Substitutions in a minibinder against CcmA

The target was the heme ABC exporter ATP-binding protein CcmA from Myxococcota.

Target sequence: MAADFEQVSVKRLVKTYGTTRALRGVSHSFCAGEITHLEGENGSGKSTLLRLMALLGRPTSGEIYFGDEPASEPQRFRAQIGYSGHEPMVYPDLSARENLDLFARFYGYRDKEERLKRLARLEELLGHGAYLGRPARTYSRGQLQRLSLGRALLHSPRLLLLDEPTNGLDREGLERLGRILDQERARGAIILLVTHDERFASAVCDRRIRIHHGKILDADAAPGP

Starting binder: MSEKLKRMTPLEQLLEVQRNPNYTFEEAVEVVKNSLSVSPDDPDADDIVRYHAQDLYDEFVAR

Predicted starting complex, target first:
């Protein structure tokens, strides 16, 4: 059954890698229809928080909740999570079309016509070049970023986690990303955005939280309309 | 990885493991590890690989 939740909460979330405490007790709730800018210095725990919320790792202690349900059965929620991180996490020997078709199958789209509709939607959102016929190992960094973003959006997830999606984008790319985020917000997605582009973040985000040395220092709304 | 899988292209390996319930989860892990773009130096690499292998494995089990 598809998960249905209006918020994701993390409670006293701790993550340790050997002797390094990447997260030192993070508690926060992220709500549907809001884009949250997660800011902080490199090494503050931003990427670690996103990875844990994407269920790509296990916290050392603490809890993650999708609505009122703990993340104890992560397979129930994986199809409702879109994640684009520093590593593209794609299959480099496959083309963009082959990658996206494979991921669509993983998300449960077993009907070929439905998969084709999803890919066509992504082409409109991401631009024509997202469906290059060459193996992904031949792509530029920007092309890999677009494919990674396509993977994150393909299944219209309830939770969208984007780590530096603005890197390397020109003005047209930033405007396109902004439109994508507006559409996902309007659809009711819960969106976390890590970006160093303060101008972009101020323009699109509803909330801002700052992480410092693995802890949230403060939280406030992003500049309003 | 089985000798049969080693003779296949990356796409063939992924499809073969997806379609055939006789492959184990650890064989799916091996295919993903050899196919997915993730740095072996990433401290979460094993978790990431296993996450993607579970998606591949659950896909054919659900059939």
């Amino acid at each position: 059954m598809a998960a249905d939740f209006e918020q994701v909460s993390v409670k006293r979330l701790v993550k340790t890698y050997g002797t390094t405490r990447a997260l030192r007790g993070v508690s926060h709730s992220f709500c549907a229809g809001e884009i949250t800018h997660l800011e902080g210095e490199n090494g503050s725990g931003k990427s670690t928080l996103l990875r844990l919320m994407a269920l790509l790792g296990r916290p050392t202690s603490g809890e993650i909740y999708f609505g009122d349900e703990p993340a104890s059965e992560p397979q129930r929620f994986r199809a409702q999570i879109g994640y684009s991180g520093h590593e593209p996490m794609v299959y480099p020997d496959l083309s963009a079309r082959e990658n996206l078709d494979l991921f669509a199958r993983f998300y449960g789209y077993r009907d070929k016509e439905e998969r084709l509709k999803r890919l066509a939607r992504l082409e409109e959102l991401l631009g024509h070049g997202a469906y290059l016929g060459r193996p992904a190992r031949t792509y530029s960094r920007g092309q890999l970023q677009r494919l990674s973003l396509g993977r994150a959006l393909l299944h219209s997830p309830r939770l969208l986690l984007l780590d530096e999606p603005t890197n390397g984008l020109d003005r047209e790319g930033l405007e396109r990303l902004g439109r994508i985020l507006d559409q996902e917000r309007a659809r009711g997605a819960i969106i976390l955005l890590v970006t160093h582009d303060e101008r972009f973040a101020s323009a699109v985000c509803d909330r801002r939280i700052r992480i410092h040395h693995g802890k949230i220092l403060d939280a406030d709304a992003a500049p309003g309309p | 990885m089985s000798e049969k899988l080693k003779r296949m292209t990356p796409l063939e390996q992924l499809l073969e493991v997806q379609r055939n319930p006789n492959y184990t989860f650890e064989e799916a892990v091996e295919v993903v590890k050899n196919s997915l773009s993730v740095s072996p130096d990433d401290p979460d690499a094993d978790d990431i690989v296993r996450y993607h292998a579970q998606d591949l494995y659950d896909e054919f089990v659900a059939r």

All structures and binding outcomes here were predicted from models of the complex, and none was measured.

When introduced into the starting binder, Glu59Lys had little effect on predicted binding. Glu59, in helix 4, had formed a salt bridge with target Arg110, whereas lysine found no steady partner. That bridge seemed dispensable here, and the parent sequence stayed unchanged.

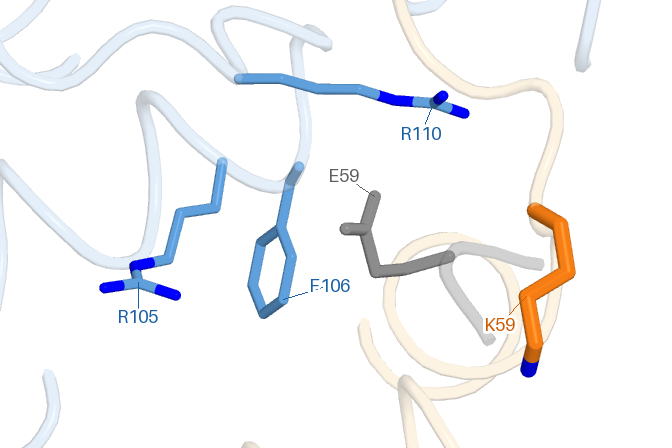
Glu59Lys near target Arg105, Phe106 and Arg110, with the old side chain gray, the new one orange and target residues blue. Each close-up shows one of several predicted models, with close polar atoms joined by dashes; some don't hold up in repeat predictions, and the text doesn't count them.

Ser35Tyr seemed to hurt modelled binding and was dropped. The small helix 3 serine had rested against target Tyr91, and with tyrosine the binder could not be placed reliably. An aromatic ring may have been too large for the space.

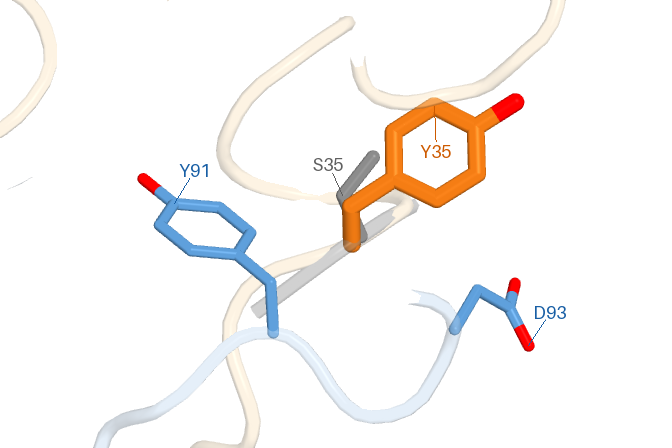
Ser35Tyr with target Tyr91 and Asp93.

The next step examined Ala62Ser, which left predicted binding essentially unaffected and was not kept. Near the end of helix 4, alanine had only grazed target Arg110, and serine made no lasting contact, as might be expected of a peripheral position.

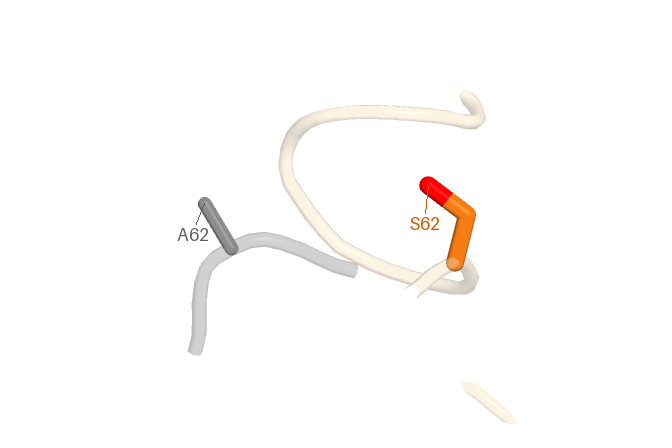
Ala62Ser, with the old binder laid onto the new pose and no target residue close enough to draw.

Engineered into the parent sequence, Leu14Tyr + Leu36Arg loosened predicted binding and was discarded. In helix 2, Tyr14 kept leucine's contacts with target Tyr91 and Leu102 and added Leu94. Loop residue Leu36 had packed against target Met89, Val90 and Tyr91, but arginine merely brushed Pro92, and binder Ser37 lost its hydrogen bonds to the Val90 backbone. A charge on this hydrophobic patch was the likelier problem, though neither substitution was tested alone.

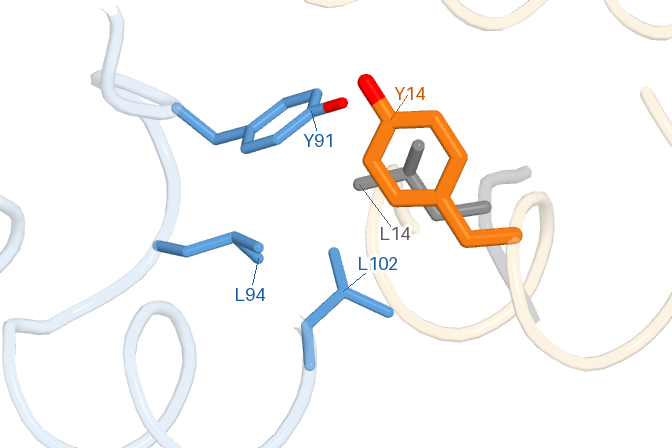
Leu14Tyr with target Tyr91, Leu94 and Leu102.

Against the same parent sequence, Leu14His + Asp47Thr came out worse in the prediction, with no dependable binding mode, and was dropped. It put a polar ring where leucine had met target Tyr91 and Leu102, and removed the helix 4 aspartate that paired with target Arg58. Either could have been responsible.

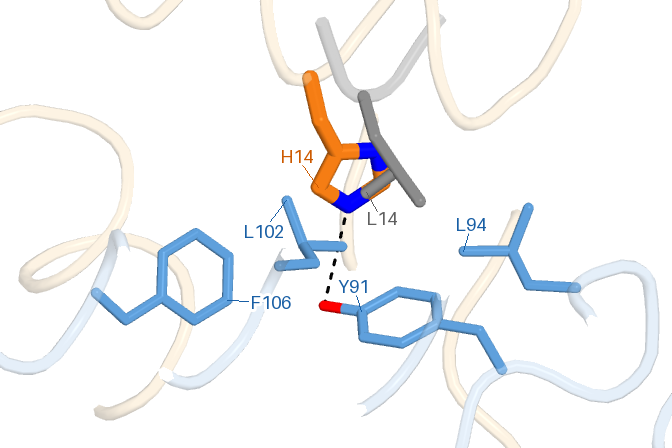
Leu14His with target Tyr91, Leu94, Leu102 and Phe106.

On its own, Pro43Gly impaired predicted binding and was not retained. The loop proline had lain against target Tyr17, and the glycine variant had no trustworthy pose. Glycine probably both removed that packing and loosened a loop whose Asp42 and Asp44 paired with target Arg51.

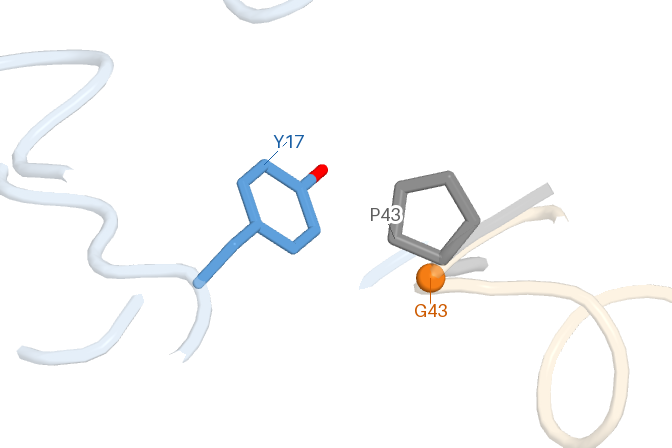
Pro43Gly with target Tyr17.

Asp47Lys appeared to hurt modelled binding badly and was rejected. Aspartate had sat against target Gly57 and formed a salt bridge with Arg58. With lysine no convincing complex emerged, plausibly because an attraction had become a repulsion.

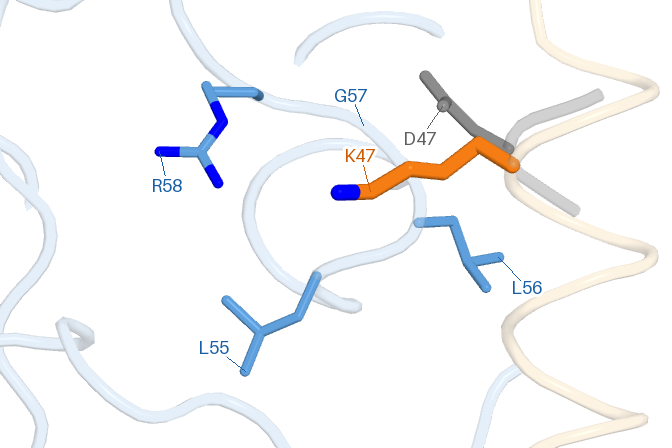
Asp47Lys with target Leu55, Leu56, Gly57 and Arg58.

Glu59Tyr + Arg63Lys was examined next, and predicted binding was about the same. Tyr59 traded the salt bridge for packing against target Arg105, Phe106 and Arg110, while Lys63 left a positive charge near Arg110, just as arginine had. The packing may simply have offset the lost bridge, and the pair was not adopted.

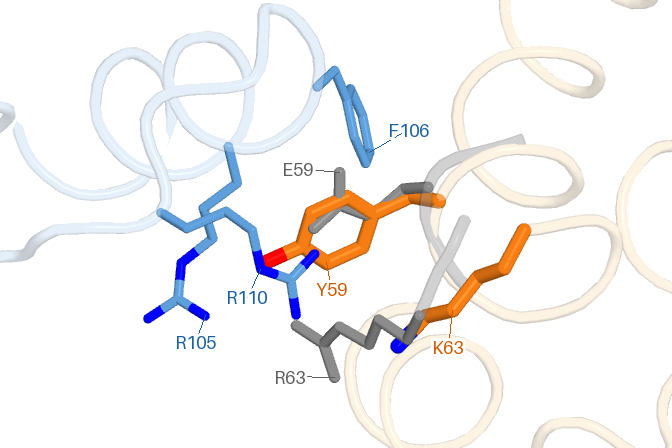
Glu59Tyr + Arg63Lys with target Arg105, Phe106 and Arg110.

Built into the parent sequence, Ser35Thr + Leu36Phe tightened predicted binding. Threonine stayed against target Tyr91, as serine had. Phe36 kept leucine's contacts with target Met89, Val90 and Tyr91 and also reached Phe103, while binder Leu14 picked up target Leu94. Fuller hydrophobic packing was a reasonable explanation, although the two contributions could not be separated. This became the parent sequence.

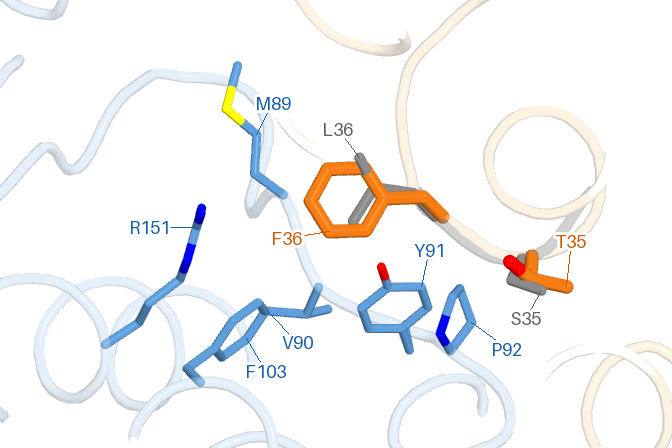
Ser35Thr + Leu36Phe with target Met89, Val90, Tyr91, Pro92, Phe103 and Arg151.

Compared with that parent sequence, Val61Ile was predicted to bind better and was carried forward. Neither side chain at this helix 4 position steadily touched the target, and binder Leu56 actually lost its contact with target Phe106. The contacts did not explain the gain.

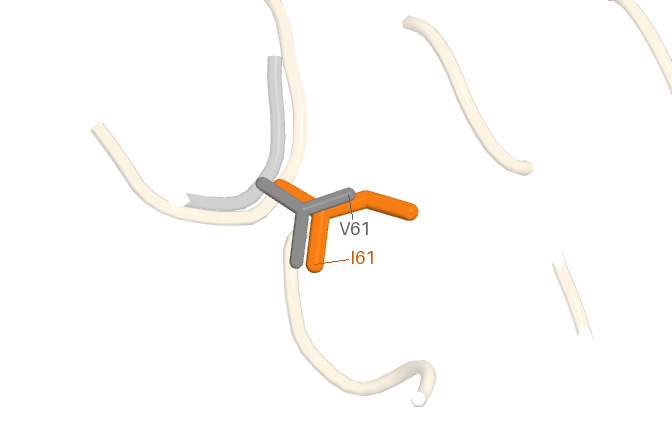
Val61Ile, with no target residue close enough to draw.

Introduced together, Val32Ala + Asp47Ser severely impaired predicted binding and were dropped. Alanine lost valine's faint contact from helix 3 to target Tyr91. Ser47 hydrogen-bonded to the backbone of target Leu56 but gave up the Arg58 salt bridge. Every variant lacking Asp47 had fared worse, which pointed to that bridge, though the smaller residue 32 could also have contributed.

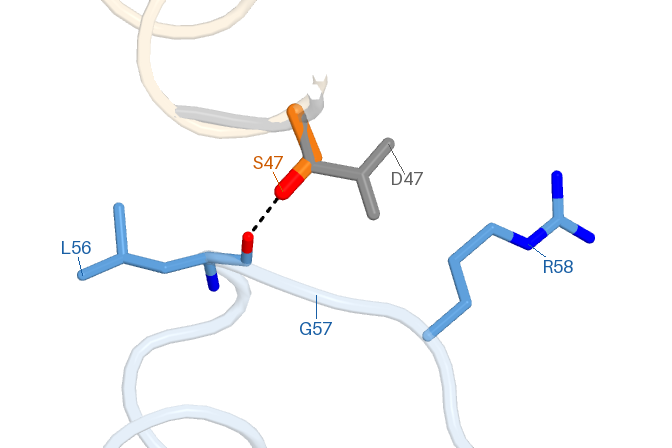
Asp47Ser with target Leu56, Gly57 and Arg58.

Asp58Asn + Glu59Phe looked very damaging to modelled binding and was set aside. Binder residue 58 only skimmed target Gln75 in either form. In this parent sequence, Glu59 bridged both target Arg105 and Arg110 and packed against Phe106, whereas phenylalanine touched only Arg105. Binder Phe60 also lost target Leu102 and Arg105. Removing two acids beside a basic surface may have been costly, but the blame could not be divided.

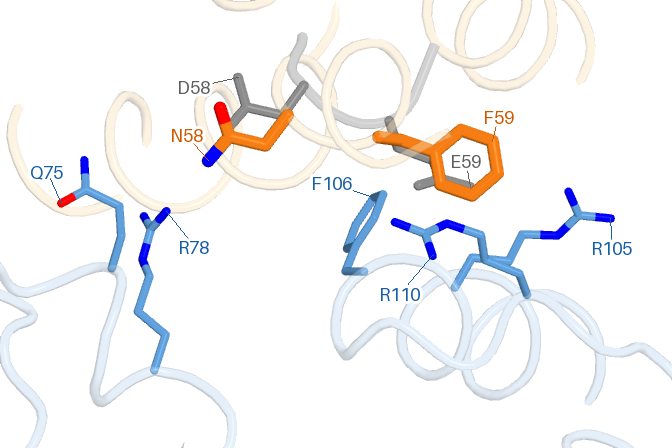
Asp58Asn + Glu59Phe with target Gln75, Arg78, Arg105, Phe106 and Arg110.

The following step examined Glu59Arg, which greatly diminished predicted binding and was rejected. It replaced the partner of target Arg105 and Arg110 with another positive charge, and no reliable pose remained. Repulsion alone was an incomplete explanation, since lysine had been tolerated earlier. Glutamate may have mattered more once it also engaged Arg105, or the bulkier arginine may have fitted poorly.

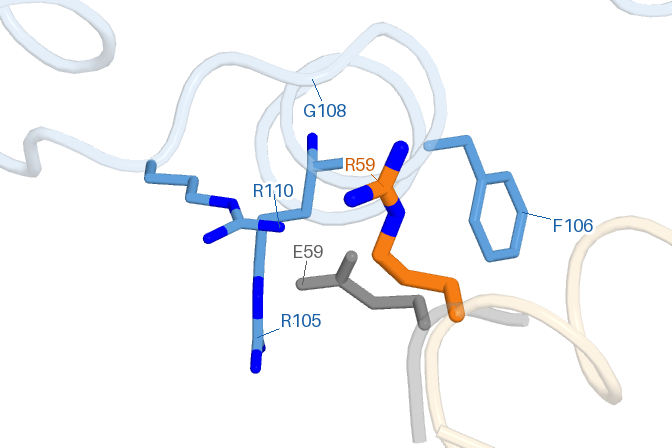
Glu59Arg with target Arg105, Phe106, Gly108 and Arg110.

Added to the parent sequence, Ala28Val strengthened predicted binding and was kept. Neither residue made steady contact with the target from this helix 3 position. Elsewhere, binder Leu56 regained target Phe106, and binder Arg63 no longer sat near the like-charged target Arg105. Valine may have acted indirectly by adjusting how the binder's helices packed.

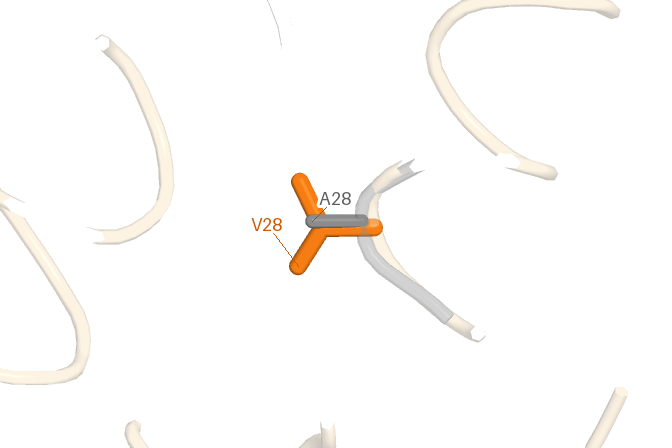
Ala28Val, with no target residue close enough to draw.

Relative to the updated parent sequence, His52Thr + Glu59Ile was worse in the prediction and was not kept. His52, in helix 4, had packed against and hydrogen-bonded to target Arg151, while the shorter threonine only brushed Tyr91. Ile59 retained target Phe106 but lost the Arg105 salt bridge. Either missing polar interaction could have accounted for the decline.

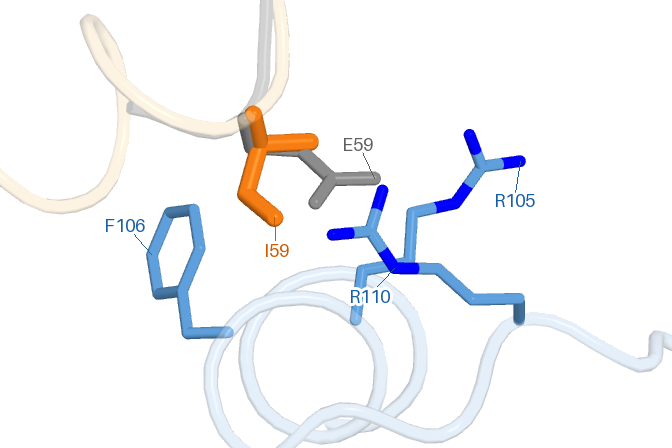
Glu59Ile with target Arg105, Phe106 and Arg110.

When introduced into the binder, Leu11Glu + Asp55Phe impaired predicted binding and was discarded. In helix 2, Leu11 had packed against target Asp93, which the like-charged glutamate hardly reached. In helix 4, Phe55 packed against target Arg78, Phe106 and Tyr107 but gave up aspartate's salt bridge to Arg78, and binder His52 lost its hydrogen bond to target Arg151. The added packing apparently did not cover the combined losses.

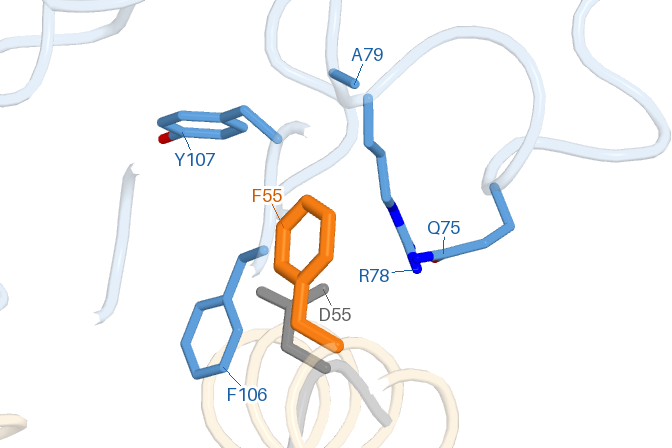
Asp55Phe with target Gln75, Arg78, Ala79, Phe106 and Tyr107.

The best design overall carried Ala28Val + Ser35Thr + Leu36Phe + Val61Ile. It had a confidently modelled interface and was predicted to bind far better than the starting binder.

Final binder: MSEKLKRMTPLEQLLEVQRNPNYTFEEVVEVVKNTFSVSPDDPDADDIVRYHAQDLYDEFIAR

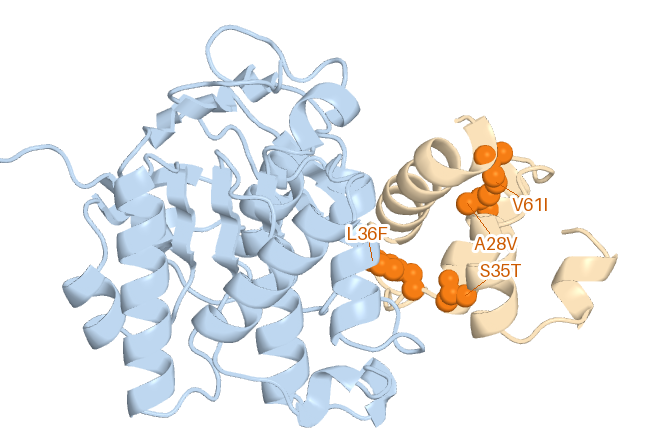
The whole final complex, with the target pale blue, the binder pale orange and side chains that differ from the start as orange spheres.

For this target, the predictions favored hydrophobic packing around its Met89, Val90, Tyr91, Leu94 and Phe103. The binder supplied this with Phe36, Leu14 and a small residue at 35, while Ser37 hydrogen-bonded to the target backbone. Pro43 covered target Tyr17, and binder Tyr51 lay against target Leu55, Leu56 and Arg78. Slightly larger hydrophobic residues at binder positions 28 and 61 were also favored, despite making no steady target contact.

The target's arginines mostly called for acidic partners: binder Asp42 and Asp44 for Arg51, Asp47 for Arg58, Asp55 for Arg78 and, in the later designs, Glu59 for Arg105. Binder His52 provided a hydrogen bond to target Arg151. The clearest things to avoid in the binder were tyrosine at 35, glycine at 43, lysine at 47 and arginine at 59. On the weaker evidence of paired substitutions, the predictions also disfavored a charge at 11 or 36 and hydrophobic replacements for the acids at 55 and 59 in the later designs.